Scientist: The target is a META domain-containing protein from Paracoccaceae: MNRLLVTAVAMATLLPIGAGADEAPLSVWSIVAVSGTATENGAEIAFSADGHASGTSGCNRFSGAVSQQGDVLTLGPLASTRMACPEPLSSQEAAIFALLGQPLRVAVDLTTGSATLTAADGATLALQRRRQ

The starting antibody Fv, with heavy (HC) and light (LC) chains each numbered sequentially, is: VH: EVKLVESGGGLVQPGGSLKLSCAASGITINDYHMSWVRQTPEKRLEWVAYIAKGYDYSYYPDTVKGRFTISRDNAKNSLYLQMSSLRSEDTAMYYCARGGDDPFSHWSMDVWGAGTTVTVSS VL: DIQMTQSPSSLSASLGGKVTITCKASQDIAKFLAWYQHKPGKGPRLLIQYASNLQPDIPSRFTGSGSGRDYSFSISNLEPEDIAIYYCLQVHDGPTFGGGTQLEIK

Predicted structure:
Amino acid sequence: MNRLLVTAVAMATLLPIGAGADEAPLSVWSIVAVSGTATENGAEIAFSADGHASGTSGCNRFSGAVSQQGDVLTLGPLASTRMACPEPLSSQEAAIFALLGQPLRVAVDLTTGSATLTAADGATLALQRRRQ
Amino acid sequence: EVKLVESGGGLVQPGGSLKLSCAASGITINDYHMSWVRQTPEKRLEWVAYIAKGYDYSYYPDTVKGRFTISRDNAKNSLYLQMSSLRSEDTAMYYCARGGDDPFSHWSMDVWGAGTTVTVSS
Amino acid sequence: DIQMTQSPSSLSASLGGKVTITCKASQDIAKFLAWYQHKPGKGPRLLIQYASNLQPDIPSRFTGSGSGRDYSFSISNLEPEDIAIYYCLQVHDGPTFGGGTQLEIK
Repeated sequence: MNRLLVTAVAMATLLPIGAGADEAPLSVWSIVAVSGTATENGAEIAFSADGHASGTSGCNRFSGAVSQQGDVLTLGPLASTRMACPEPLSSQEAAIFALLGQPLRVAVDLTTGSATLTAADGATLALQRRRQ
Repeated sequence: EVKLVESGGGLVQPGGSLKLSCAASGITINDYHMSWVRQTPEKRLEWVAYIAKGYDYSYYPDTVKGRFTISRDNAKNSLYLQMSSLRSEDTAMYYCARGGDDPFSHWSMDVWGAGTTVTVSS
Repeated sequence: DIQMTQSPSSLSASLGGKVTITCKASQDIAKFLAWYQHKPGKGPRLLIQYASNLQPDIPSRFTGSGSGRDYSFSISNLEPEDIAIYYCLQVHDGPTFGGGTQLEIK
């Protein structure tokens, strides 16, 4: 009967929560805005149960370690491909990487499937969960 | 069924030029990162060109930078490799390859053609 | 450039046996490593990605493991169709291949 309605709200996390996750599905999110500016070309970030993040800025692909303690998400140093990107993707990528390089407060809205990652200076990444 | 078919290989003298083609079917190539990879006579695989999905950004290893150009024609759903200033060490089987779209596959190339042979010889 | 050192360059094994191939990266590649099988006249075939994730139509006798800089690939219950060249590929920071391993069945 208990469909995790209350626990889903209490678990404001971007990392996969499945207890029996054998290479379980990733927590996959579109990055729909960075600091209020809508993103282009399919920017995304995904999180694995084994503590890795992977994604694209819309230009280069990136990866790094990730952990979440409470409502604070922290990524390790990002590795990325190093293509030269035209505007607006160059500025978009720089903004995304700058935010991902710092601790981020997580706010998840399970009813809309959205999440906001907020840096200490108030800059944000807006995320939308991708449907399966 | 996704299919990549390379063509345009052949025999060329050192210093010459050649343009390889890759016709794609079953996918829209602009939706994927695309690569050219070669296998040398010594059986080494070497990535030689990459083009980003959605944009005409390209990336090359130093061994071919300035000599090779990857490009895409979305109307023909085709990928190209323009090779110039060819050297004997460019002799190889050249493959067109699609980058995977899974977030954790990164650029693991999941669909490959059967290749086209380039021989650079005097 | 991330360099991949693949060992051994060739090996020979009996039908039904097991072989193991290794790749060592010059730096941490965070499991962004793939394994390929290559047979003459065909393009390479993706077997494993993200170090251990088997592709859907690949038999479970193919396995991969590793983390950081050190990765292993094994084939158990060797069959005649496993004769091929095997390659690792890191995709963490620009793609680079290992040198390849020719597998023979004796």

Colleague: All structures and binding effects here are computed rather than measured.

Scientist: What happens with HC Tyr57 to Met and HC Pro103 to Trp?

Colleague: Predicted affinity falls sharply. Originally, Tyr57 in CDR-H2 lies against target Cys59 and Ala84 through Pro86. Pro103 in CDR-H3 touches target Leu26 and Ala46, and its backbone hydrogen-bonds to Ser54 and Arg61. The variant cannot be placed reliably, so its contacts are unknown.

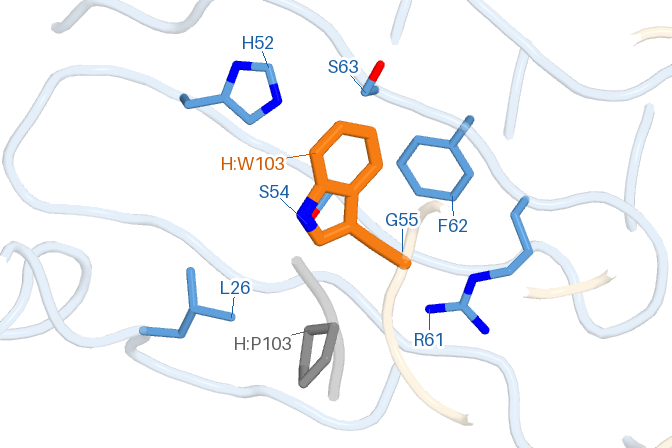
HC Pro103 to Trp, with the old side chain gray, the new one orange, and target residues including Leu26, Ser54 and Arg61 blue. These views use one predicted model apiece and draw its polar contacts as dashes; the discussion ignores those that don't recur across predictions.

Scientist: And HC Tyr55 to Glu, in CDR-H2?

Colleague: The predicted effect is negative. The tyrosine rests on target Asn41, Pro86 and Leu89. The new pose is uncertain, but a charge probably suits this largely nonpolar patch poorly.

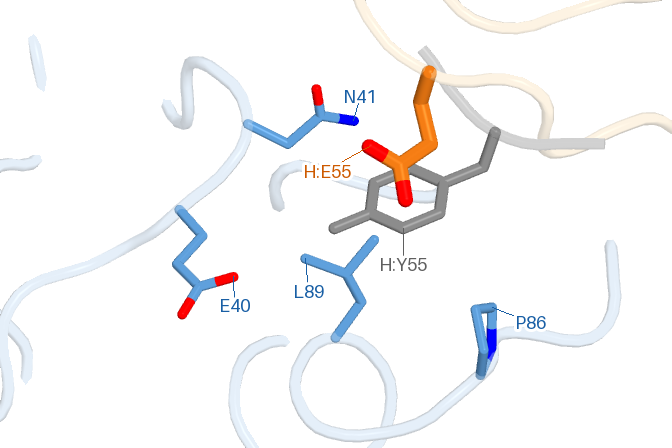
HC Tyr55 to Glu beside target Glu40, Asn41, Pro86 and Leu89.

Scientist: What about HC Tyr59 to Asn, HC Phe104 to Tyr and LC Phe32 to Met?

Colleague: Together they lower predicted affinity. Beforehand, Tyr59 grazes target Met83, Phe104 meets target Ser48, His52 and Ser54, and Phe32 touches target Ser63. No dependable pose emerges to explain the loss.

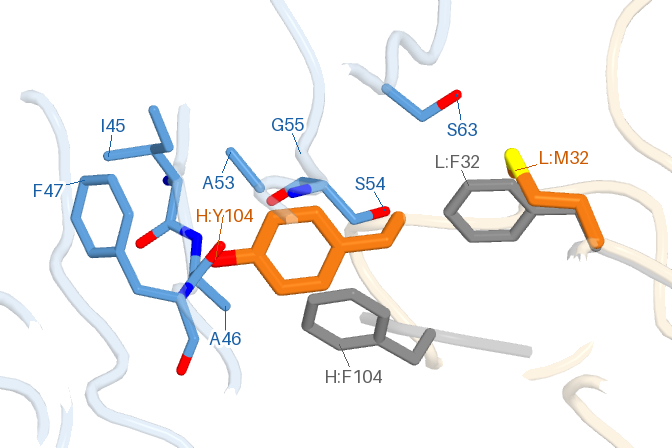
HC Phe104 to Tyr and LC Phe32 to Met, overlaid on the earlier pose near target Ser54 and Ser63.

Scientist: HC Pro103 to Ile with LC Lys31 to Tyr?

Colleague: Predicted affinity drops. Tyrosine cannot keep the CDR-L1 lysine's salt bridge to target Asp50, and isoleucine lacks proline's backbone constraint. Either might matter, though the new arrangement is unclear.

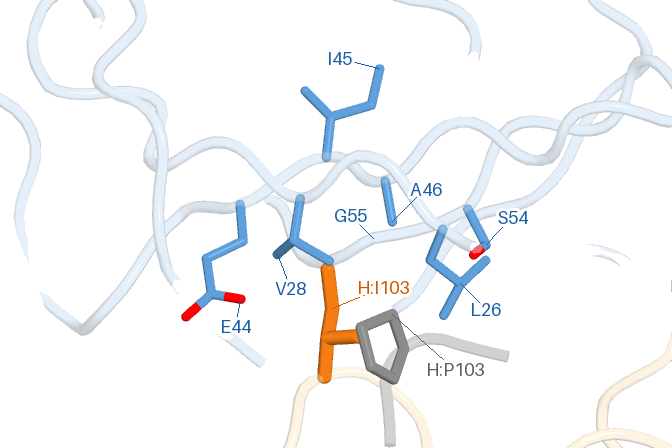
HC Pro103 to Ile near target Leu26, Ala46 and Ser54.

Scientist: How do HC Tyr57 to Asn and LC Asp93 to Gly fare?

Colleague: Their predicted effect is negative. The pose is unresolved, but the changes remove the ring against target Cys85 and Pro86, and the CDR-L3 carboxylate that pairs with target Arg82.

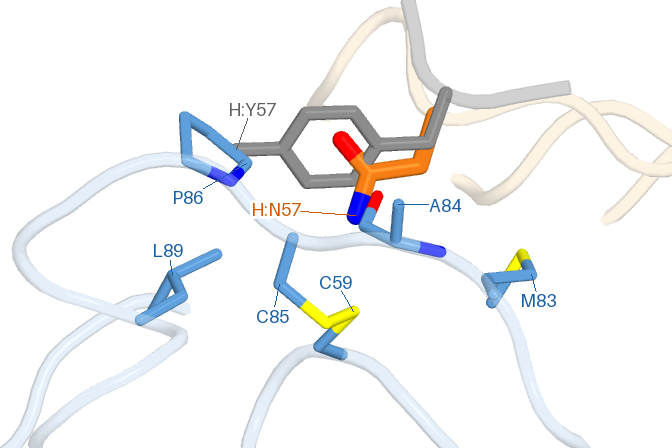
HC Tyr57 to Asn, overlaid on the earlier pose near target Cys59, Cys85 and Pro86.

Scientist: And HC Tyr55 to Ser with LC Phe32 to His?

Colleague: Predicted affinity falls steeply, with no trustworthy pose. Serine is probably too small to cover target Pro86 and Leu89, and the more polar ring replacing Phe32 beside target Ser63 may contribute.

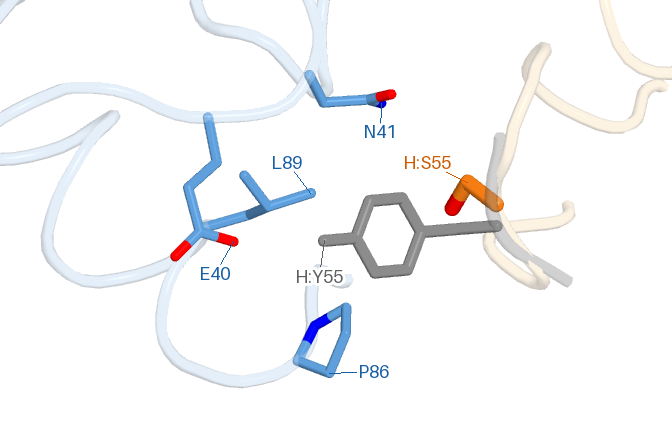
HC Tyr55 to Ser, overlaid on the earlier pose near target Asn41, Pro86 and Leu89.

Scientist: What does HC His106 to Trp do in CDR-H3?

Colleague: It has a strongly negative predicted effect. Histidine hydrogen-bonds to target Ser54 and nestles against Arg61 and Phe62. Tryptophan may be too bulky there, although its placement is uncertain.

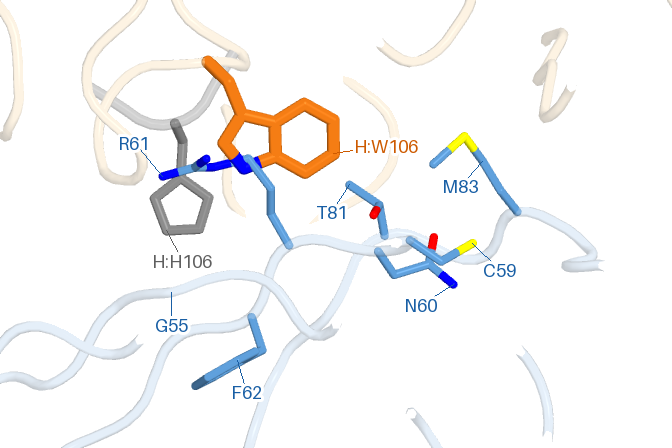
HC His106 to Trp, overlaid on the earlier pose near target Gly55, Arg61 and Phe62.

Scientist: HC Tyr50 to Val with LC Ser52 to Gly?

Colleague: Predicted affinity falls, so the starting Fv remains the best design so far. Tyr50 leans on target Met83, while Ser52 only brushes target Glu23. Valine may not reach the methionine, but there is no reliable pose to check.

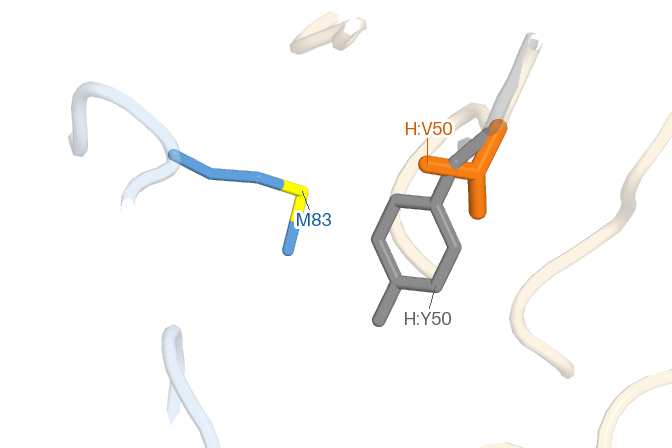
HC Tyr50 to Val beside target Met83.

Scientist: What about HC Ala52 to Phe and HC Lys53 to Arg, in CDR-H2?

Colleague: Predicted affinity rises, and both are kept. Alanine has no lasting contact, whereas phenylalanine reaches target Cys59, Met83, Cys85 and Leu89, plausibly burying a hydrophobic patch. Lysine hydrogen-bonds to target Asn41 through its own backbone; arginine lies against that residue and bonds to the target's backbone. Meanwhile, LC Phe32 shifts from target Ser63 to Ser80 and Thr81.

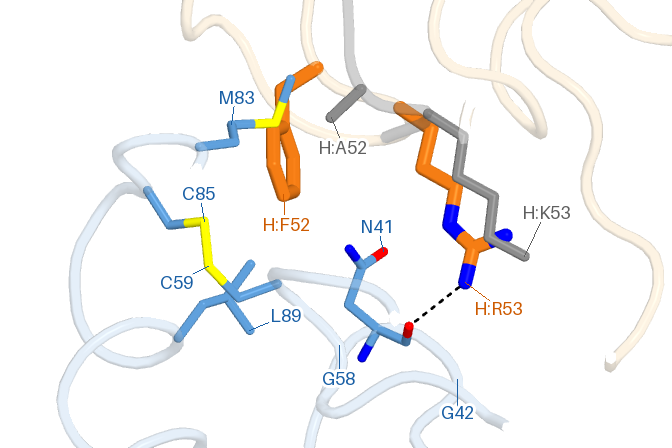
HC Ala52 to Phe and HC Lys53 to Arg near target Asn41, Cys59, Met83 and Leu89.

Scientist: From there, LC His92 to Tyr, in CDR-L3?

Colleague: The predicted effect is positive, making this the best design so far. Both residues touch target Arg82 and bond to it backbone to backbone. Tyrosine trades a hydrogen bond to the backbone of target Ser80 for packing, so its larger ring may help.

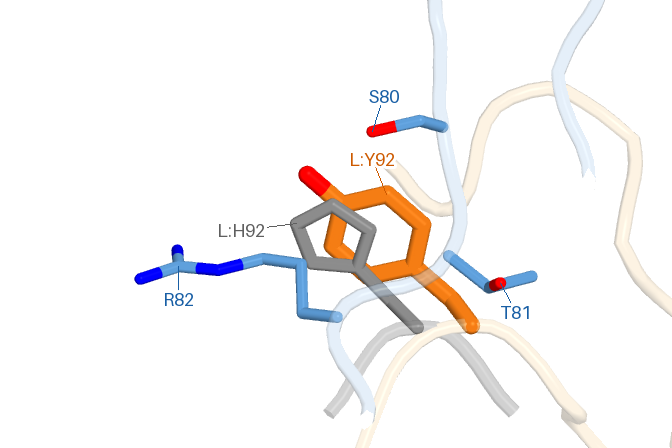
LC His92 to Tyr beside target Ser80, Thr81 and Arg82.

Scientist: And HC Gly99 to Trp with HC Ser108 to Gly?

Colleague: Predicted affinity goes up, and both carry forward. Neither original CDR-H3 residue holds a target contact; afterwards, tryptophan just skims target Arg61 and glycine makes none. The benefit may be indirect, since HC Tyr59 now meets target Met83 and Ala84, though other contacts disappear.

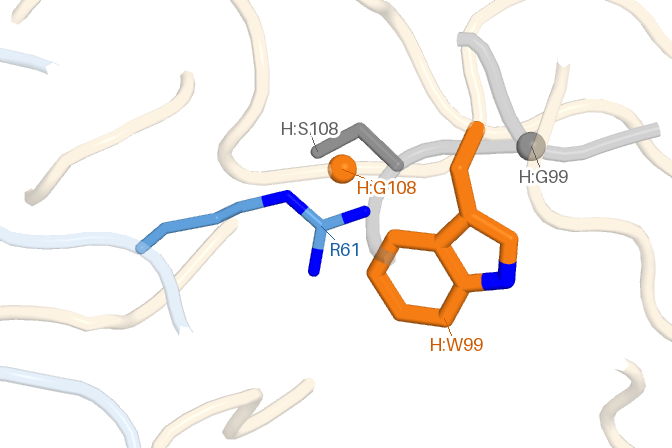
HC Gly99 to Trp and HC Ser108 to Gly, with target Arg61.

Scientist: How about HC Pro103 to Phe and LC Tyr50 to Arg?

Colleague: The predicted effect is strongly negative, so neither stays. Phenylalanine still touches target Ala46 but loses Glu44 and the backbone hydrogen bond to Ser54. In CDR-L2, tyrosine packs against and hydrogen-bonds to target Ser63, which arginine hardly reaches.

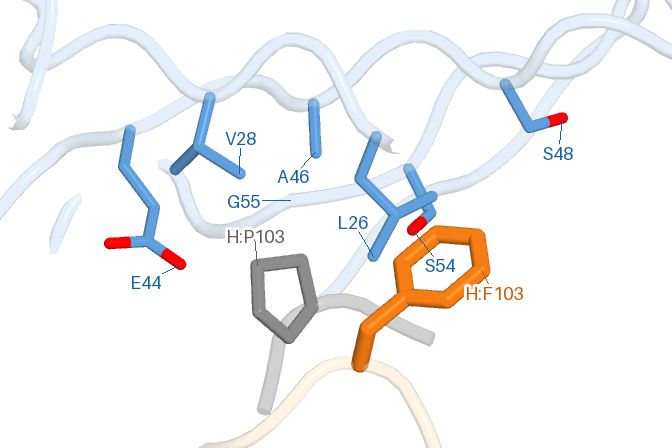
HC Pro103 to Phe near target Glu44, Ala46 and Ser54.

Scientist: What of HC Gly54 to Arg, HC Phe104 to Leu and LC Tyr92 to His?

Colleague: Predicted affinity rises, and all three are adopted. Arg54 hydrogen-bonds to target Asn41, which glycine only grazes. Leu104 keeps just target Leu26 from phenylalanine's broad footprint. The restored His92 loses a hydrogen bond to target Arg82 but retains the packing and backbone pairing. With these losses, the contacts don't readily explain the gain.

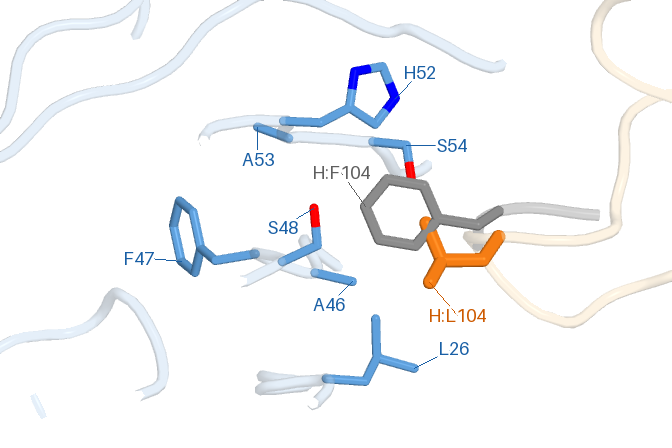
HC Phe104 to Leu near target Leu26, Ala46 and His52.

Scientist: Then HC Arg54 to Asp with LC Phe32 to Tyr?

Colleague: Predicted affinity drops a long way, and the pair is discarded. Tyrosine adds hydrogen bonds to target Ser63 and Ala79, but aspartate loses the bond to target Asn41. HC Phe52 and HC His106 also lose contacts, so the losses may outweigh the new bonds.

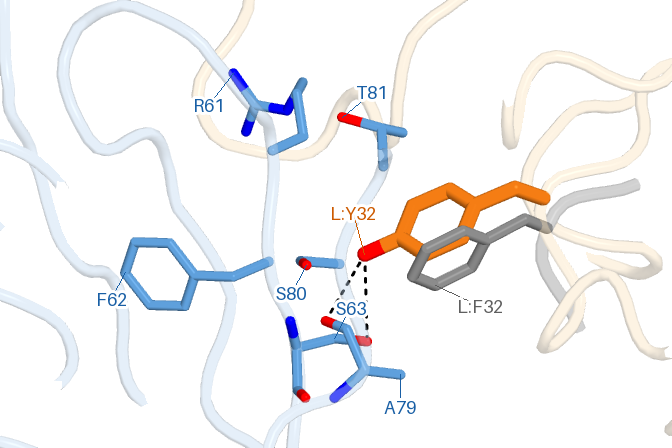
LC Phe32 to Tyr near target Ser63, Ala79, Ser80 and Thr81.

Scientist: HC Pro103 to Asn with LC His92 to Leu?

Colleague: The predicted effect is negative, so neither is kept. Leucine preserves the contacts with target Arg82. Asparagine gives up target Glu44, Ala46 and Ser54 for Val28, and HC His106 loses packing, suggesting that proline helps shape the loop.

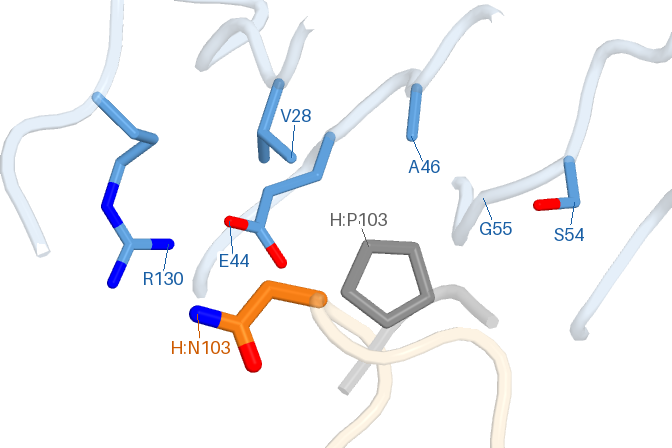
HC Pro103 to Asn near target Val28, Glu44, Ala46 and Ser54.

Scientist: And HC Phe52 to Trp with LC Ala30 to Ser?

Colleague: Predicted affinity falls sharply. Tryptophan keeps target Cys59 and Leu89 and gains Cys85, but loses Met83 and Pro86. Either LC residue merely brushes target Ala79. The larger ring may fit poorly, though its effect isn't isolated.

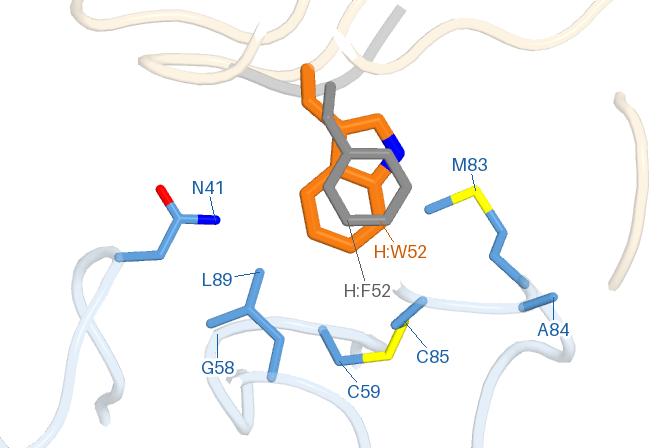
HC Phe52 to Trp near target Cys59, Met83, Cys85 and Leu89.

Scientist: Which design is best overall?

Colleague: The one carrying HC Phe52, Arg53, Arg54, Trp99, Leu104 and Gly108 with the original LC. Its predicted affinity is far above the start's, and its interface is confidently modelled: VH: EVKLVESGGGLVQPGGSLKLSCAASGITINDYHMSWVRQTPEKRLEWVAYIFRRYDYSYYPDTVKGRFTISRDNAKNSLYLQMSSLRSEDTAMYYCARWGDDPLSHWGMDVWGAGTTVTVSS VL: DIQMTQSPSSLSASLGGKVTITCKASQDIAKFLAWYQHKPGKGPRLLIQYASNLQPDIPSRFTGSGSGRDYSFSISNLEPEDIAIYYCLQVHDGPTFGGGTQLEIK

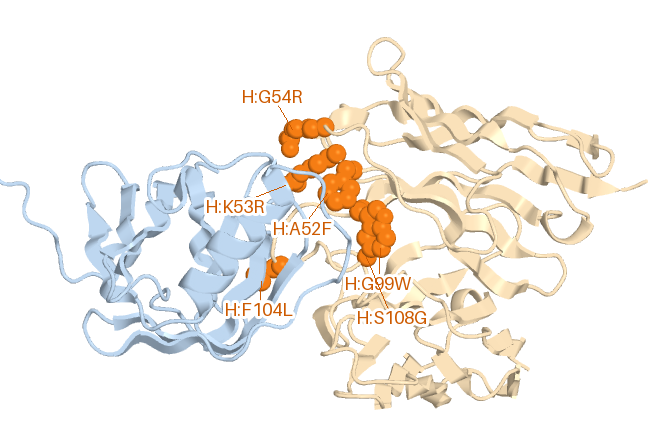
The final complex, with the target pale blue, the binder pale orange and side chains that differ from the start as orange spheres.

Scientist: What does this target want from a binder?

Colleague: The predictions favor aromatic rings over target Cys59, Met83 through Pro86, and Leu89: phenylalanine at HC 52 and tyrosines at HC 50, 55 and 57. Arginines at HC 53 and 54 supply hydrogen bonds around target Asn41.

In CDR-H3, they favor HC Pro103 by target Ala46 and Ser54, HC Leu104 on target Leu26, and HC His106 and Trp107 against target Arg61. LC Phe32 covers target Ala79 through Thr81, LC Tyr50 bonds to target Ser63, and LC His92 and Asp93 meet target Arg82, although tyrosine at LC 92 is favored as a lone change.

They disfavor glutamate at HC 55 and tryptophan at HC 106. Replacing HC Pro103 or Tyr57, enlarging HC Phe52 or making HC 54 acidic also looks unfavorable, though that evidence comes only from combined changes.